How can an antibody grip a surface that mixes small residues and open backbone with flexible side chains of both charges? That is the problem posed by this site on 30S ribosomal protein S24e from Nitrososphaeria.

Target sequence: MSLEVVLLEDNNNILLKRREIKSLIRNATGSIPRDEAANLIAGKIGVNKKNLLPISLKSEFGNPDVLALMYYYEDIEEAKKQLPRYRILRTMTKDERKKIIDEEKSVKLKAKQAAAAAAKSKKK

Starting antibody Fv: VH: QITLKESGPTLVKPTQTLTLTCTFSGFSSPTTGGAISWIRQPPGKALEWLASIIFDDRKAYNPSLKSRLTVTKDTSKNQVVLTMTNMDPVDTATYYCARAWAGNFDYWGQGTLVTVSS VL: DIQMTQSPSSLSTSVGDRVTITCRASQDLDNYLAWYQQKPGKAPKLLIYDASKLQSGVASRFSGSGSGTDFTFTISSLQPEDVATYFCQQTYDLPATFGQGTKLEIK

Folding the sequences together gives this model.
Amino acid sequence: MSLEVVLLEDNNNILLKRREIKSLIRNATGSIPRDEAANLIAGKIGVNKKNLLPISLKSEFGNPDVLALMYYYEDIEEAKKQLPRYRILRTMTKDERKKIIDEEKSVKLKAKQAAAAAAKSKKK
Amino acid sequence: QITLKESGPTLVKPTQTLTLTCTFSGFSSPTTGGAISWIRQPPGKALEWLASIIFDDRKAYNPSLKSRLTVTKDTSKNQVVLTMTNMDPVDTATYYCARAWAGNFDYWGQGTLVTVSS
Amino acid sequence: DIQMTQSPSSLSTSVGDRVTITCRASQDLDNYLAWYQQKPGKAPKLLIYDASKLQSGVASRFSGSGSGTDFTFTISSLQPEDVATYFCQQTYDLPATFGQGTKLEIK
């Protein structure tokens, strides 16, 4: 734990079923990886990192601090309904993303093969 | 340097209530740094998480023990207190306090052995 | 609760040997897994978090790998001071749950 986190806001949005966390990561001195920022903030607020999604990390030239906006979902399936797919995937490990992408390719291939087989059957 | 130390009785009789205190130091403030957690280890067995308390007073308890556990903090004394009711000989274990950060226990106290027997 | 199963339960090897310990979870954890070392009479020490990331101050001979349900902890070259019990812990969900441990001894 090399960086200090200052919690600025923790807004419980009941309608969207999420907590909206605004934090300042002190002395980040340039860009901080999203995964590292999530680890710091999840640790700070005592929640599970898998349920905390980085929304924006903003730094300004000459300012060592990073302003972080993250959403925490008690139920991660709710995040999948609300946020673009790319935001969900970028929170996963490379292996888990590949697993999901490969599974989707396999399902599409099976569906294409089934459709092709059905089309052939109808022609005859 | 972050340190944690458990204190409390080492011998408790069945049905009594156990009260353990975790005293911590070297944090800039417990309200700014993670959660203080209680974890126990029966002799020769796996660790079992009991409870955690976060800087904003949110608490979490192991569901299997929730009816017996209470965790509180006293920020002015840098202390977290665990209370466990209706002690039984199966509760004999070393009790640790530890700091949790994103689910990882990165700082641990030395532990205190609590024996529950007649 | 997420069950964590370690193997082997004990292991006896020689100084300089490569040591491999495995941990299996009852559900997909992605990479939310930690490894601890516990020497006799001492508290656990965090070695590895997020399955493969080395905790600050931990020797580079320790490493972790895996994702999903199967995880591996490795000591590349066993040293005498590595005699300990090693535990995995899932960091995916509450309650936090731990493996039963692997007792490592020197022949």

Binder residues carry H: or L: for the heavy or light chain, and target residues have no prefix. Numbering is sequential along each chain. Every structure and outcome here is a model's prediction, with nothing measured in a lab.

## Step 1: H:W101S

In CDR-H3, H:W101 rests against L40, G43 and K44 and hydrogen-bonds to the N39 backbone. How is binding affected by a change to serine?

Prediction: Very negatively. No reliable binding position emerges, probably because serine cannot cover the stretch of helix that the indole ring spans.

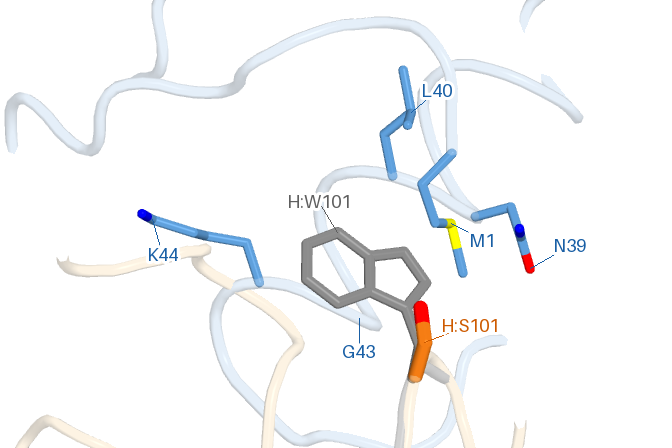
H:W101S overlaid on the baseline pose near N39, L40, G43 and K44, with the old side chain gray, the new one orange and target residues blue. The close-ups each come from a single predicted structure, whose polar contacts are dashed; a bond that most other predictions lack is treated as absent in the text.

## Step 2: H:W101A

Alanine replaces the same helix-covering tryptophan with a methyl side chain. Is this variant worth pursuing for binding?

Prediction: No, it binds far worse. Its placement is again uncertain. Polar and nonpolar small residues both fail, suggesting that the ring's broad surface matters.

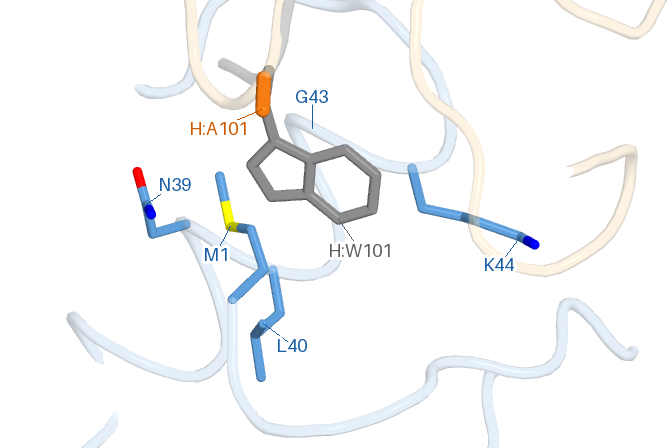
H:W101A overlaid on the baseline pose near N39, L40, G43 and K44.

## Step 3: L:Y92W

In CDR-L3, L:Y92 lies against K50, and its backbone hydrogen-bonds to N48. Is tryptophan here something I'd regret ordering?

Prediction: Probably; binding gets much worse. The model cannot settle on a complex. The larger ring may not fit beside K50 without displacing that backbone bond.

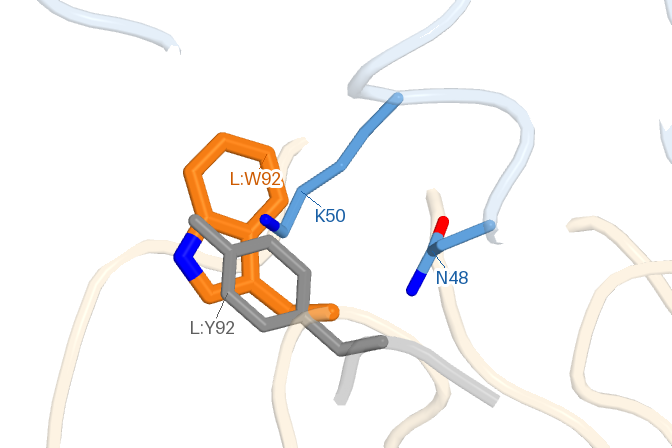
L:Y92W beside N48 and K50.

## Step 4: L:Y92F

Phenylalanine keeps the ring that meets K50 and removes only its hydroxyl. Is binding preserved?

Prediction: No, it is greatly reduced. No dependable pose remains, and the baseline contacts do not explain why the hydroxyl matters. With step 3, this suggests a need for both tyrosine's size and its polar tip.

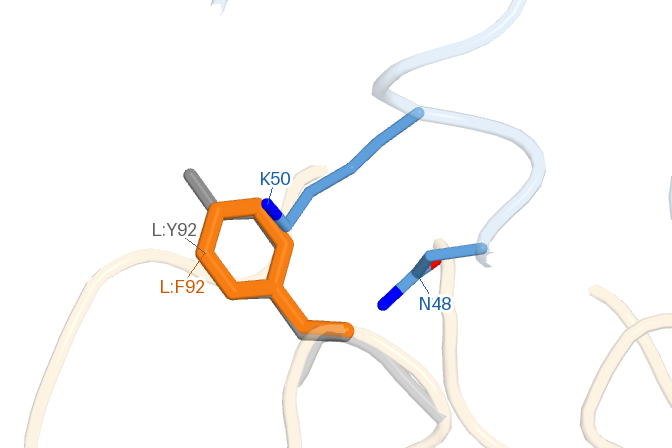
L:Y92F overlaid on the baseline pose beside N48 and K50.

## Step 5: L:Y32E

In CDR-L1, L:Y32 sits against K49 and K50. Is the effect of glutamate on affinity positive, negative or null?

Prediction: Strongly negative. The binder has no well-defined placement. A ring can cover the hydrocarbon stems of lysines, and an exposed opposite charge is apparently a poor substitute.

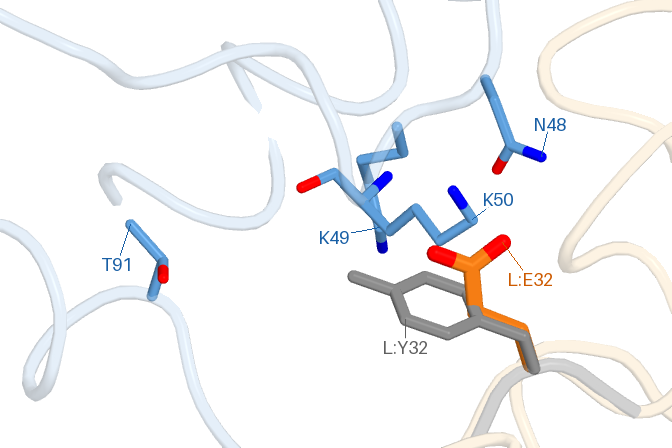
L:Y32E overlaid on the baseline pose near N48, K49, K50 and T91.

## Step 6: H:G34Q

H:G34, in CDR-H1, only grazes G43 and K44. How does glutamine here affect binding?

Prediction: Negatively, by a wide margin. The complex becomes uncertain. Glycine likely allows a close approach or a loop shape that glutamine prevents.

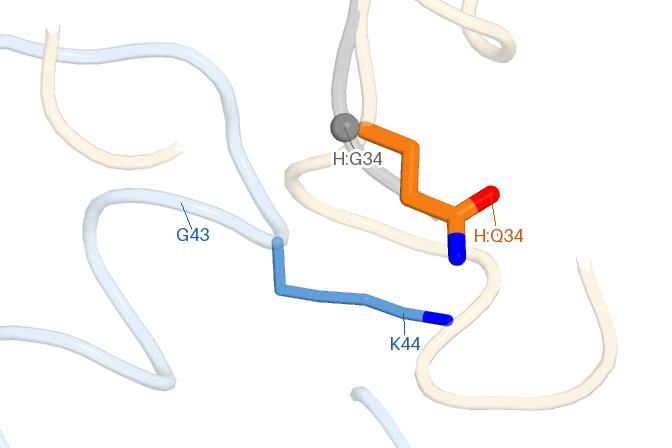
H:G34Q overlaid on the baseline pose beside G43 and K44.

## Step 7: L:D93Y

L:D93, in CDR-L3, touches K50. Is a tyrosine variant worth pursuing?

Prediction: No, it binds much worse. No convincing arrangement is found. Added bulk or the loss of negative charge near the lysine could be responsible.

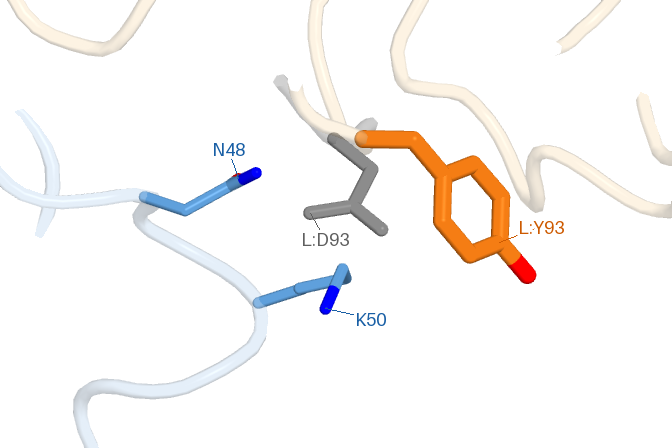
L:D93Y overlaid on the baseline pose beside N48 and K50.

## Step 8: H:F55S

H:F55, in CDR-H2, makes no consistent contact with the target. Would I regret ordering serine here?

Prediction: Probably; binding falls sharply. The model cannot place this variant reliably. Direct contacts offer no explanation, though the ring may support the shape of its loop.

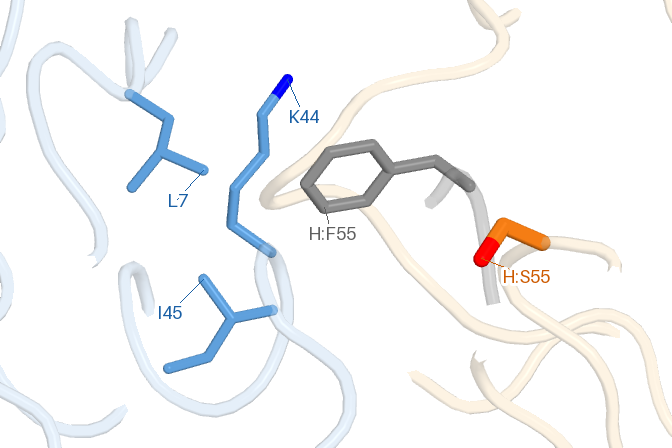
H:F55S overlaid on the baseline pose near L7, K44 and I45.

## Step 9: H:I54T

H:I54, also in CDR-H2, rests on G46. Is binding preserved with threonine?

Prediction: Preserved and greatly improved, so this variant becomes the baseline. H:T54 still meets G46, and H:R58 now lies against R19. Threonine keeps isoleucine's branching but is smaller and more polar, which may better suit the exposed backbone of this target loop.

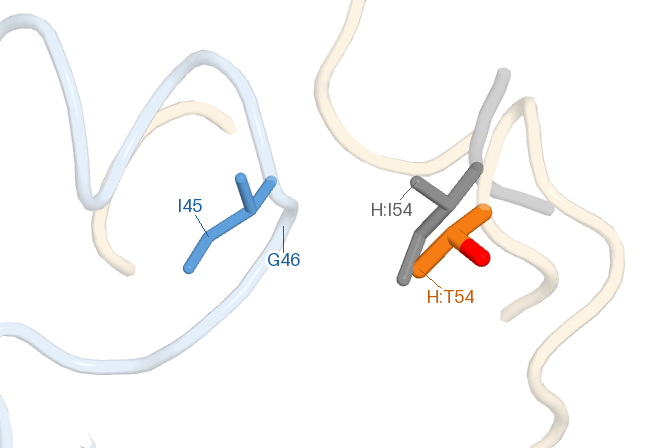
H:I54T beside I45 and G46.

## Step 10: H:A60S

Further along CDR-H2, H:A60 has no regular contact with the target. Is serine's effect on affinity positive, negative or null?

Prediction: Positive, and the change joins H:I54T in the baseline. H:S60 also stays clear of the target, while H:W101 loses its hydrogen bond to the N39 backbone and L:D93 its contact with K50. These contacts do not explain the gain, which may be indirect.

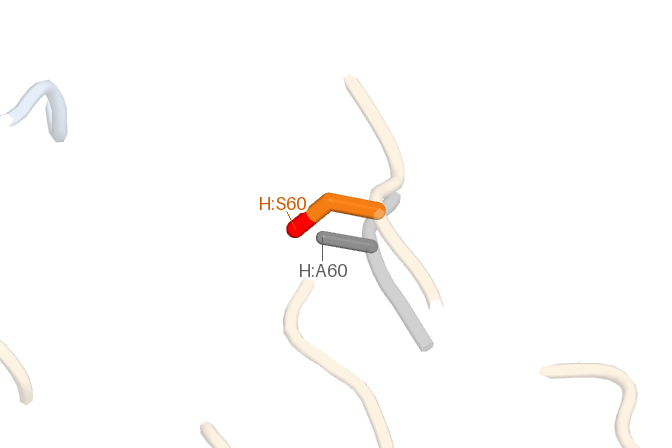
H:A60S, with no target residue close enough to be drawn.

## Step 11: H:A102T

In CDR-H3, H:A102 nestles against A42 on the target helix. How is binding affected by threonine?

Prediction: Very negatively, so alanine stays. H:T102 touches A42 and N39 and hydrogen-bonds to the latter. H:R58, H:W101 and L:Y32 gain hydrogen bonds to the backbones of I45, N39 and K50, respectively. However, H:R58 loses its salt bridge to D10 and its contact with R19, and L:D30 loses its bond to the T93 backbone. The extra bulk seems to shift the interface at a cost the new bonds cannot repay.

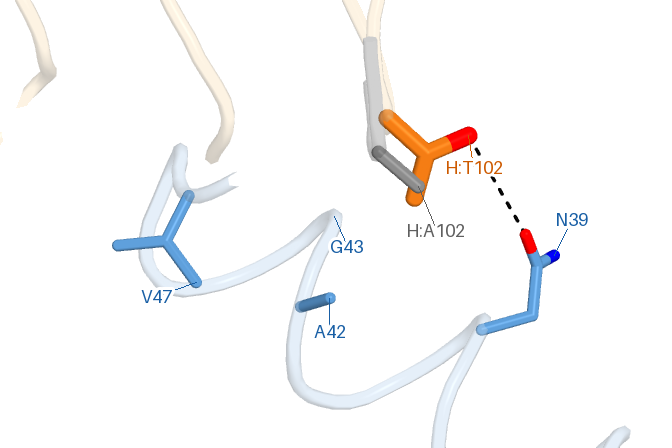
H:A102T near N39, A42, G43 and V47.

## Step 12: H:A35N

H:A35, in CDR-H1, lightly brushes G46. Is an asparagine variant worth pursuing?

Prediction: No, it binds far worse. Its position on the target is unresolved. The larger amide probably crowds the target loop or the binder's own neighboring residues.

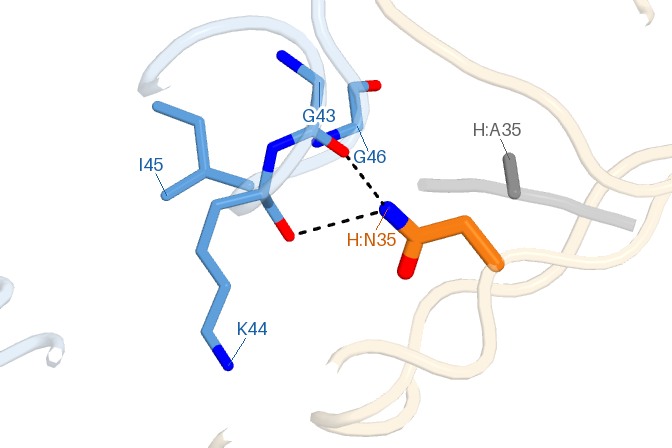
H:A35N near G43, K44, I45 and G46.

## Step 13: H:A102F

Phenylalanine puts a ring where the methyl of H:A102 meets A42. Is this a change I'd regret ordering?

Prediction: Probably; binding is much weaker. No trustworthy complex results. Since both threonine and phenylalanine fare badly, limited room is a likelier cause than polarity.

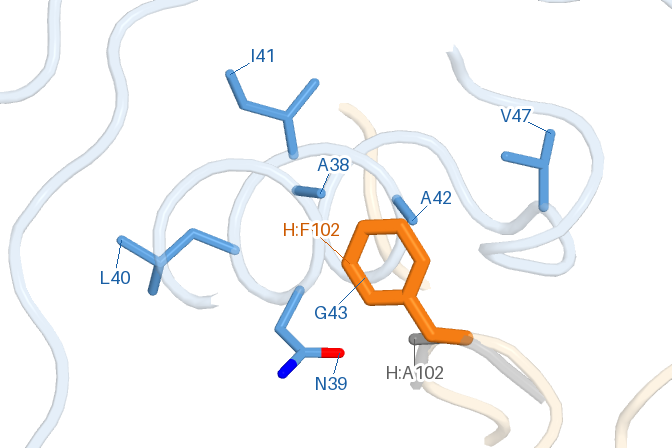
H:A102F overlaid on the baseline pose near N39, A42, G43 and V47.

## Step 14: L:D28Y

In CDR-L1, L:D28 forms a salt bridge with K99 but sits near the like-charged E96. Is binding preserved with tyrosine?

Prediction: No, it is reduced, and the baseline stands. L:Y28 leans on E96, which also gains hydrogen bonds from L:S67 and the L:G68 backbone. The K99 bridge disappears, and L:D30 no longer fits against T93 and E96. Those losses likely outweigh the relief from repulsion.

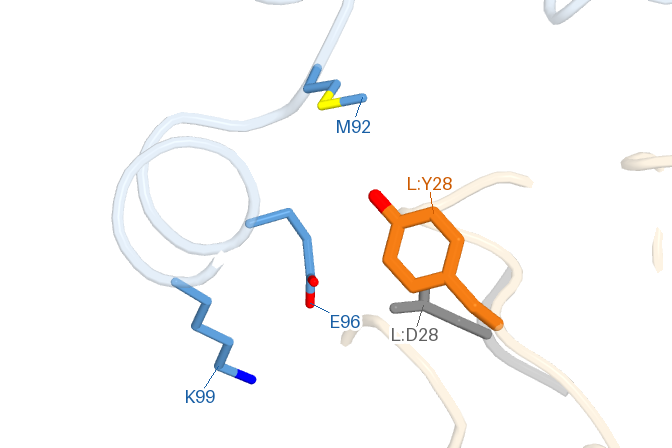
L:D28Y near M92, E96 and K99.

## What this target wants

The best design carries H:I54T and H:A60S and is predicted to bind far better than the start.

Final sequence: VH: QITLKESGPTLVKPTQTLTLTCTFSGFSSPTTGGAISWIRQPPGKALEWLASITFDDRKSYNPSLKSRLTVTKDTSKNQVVLTMTNMDPVDTATYYCARAWAGNFDYWGQGTLVTVSS VL: DIQMTQSPSSLSTSVGDRVTITCRASQDLDNYLAWYQQKPGKAPKLLIYDASKLQSGVASRFSGSGSGTDFTFTISSLQPEDVATYFCQQTYDLPATFGQGTKLEIK

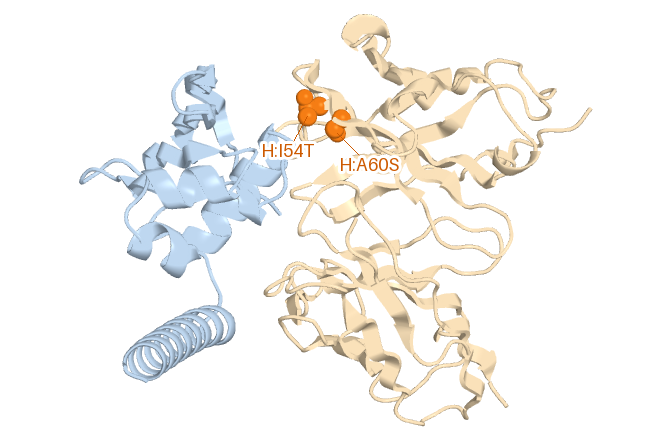
The final complex, with the target pale blue, the binder pale orange and the side chains changed by H:I54T and H:A60S as orange spheres.

The predictions favor aromatic cover at the heart of the interface: tryptophan at H:101 over G43 and K44, tyrosine at L:32 against K49 and K50, and specifically tyrosine at L:92 beside K50. Where the chains come close, they favor compact residues: threonine at H:54 on G46, alanine at H:102 and H:35, and glycine at H:34, whose backbone hydrogen-bonds to G43 and K44 in the final model.

Around this center, the favored design pairs H:R58 with D10, L:D28 with K99, L:D50 with K49 and L:K53 with D35, although only L:D28 is varied here. H:F55, H:S60 and L:D93 are also preferred to the alternatives tried, despite lacking steady contacts in the final complex.

The predictions argue against removing the rings, enlarging the small residues facing A42 through G46, or giving up salt bridges and existing fit for extra hydrogen bonds.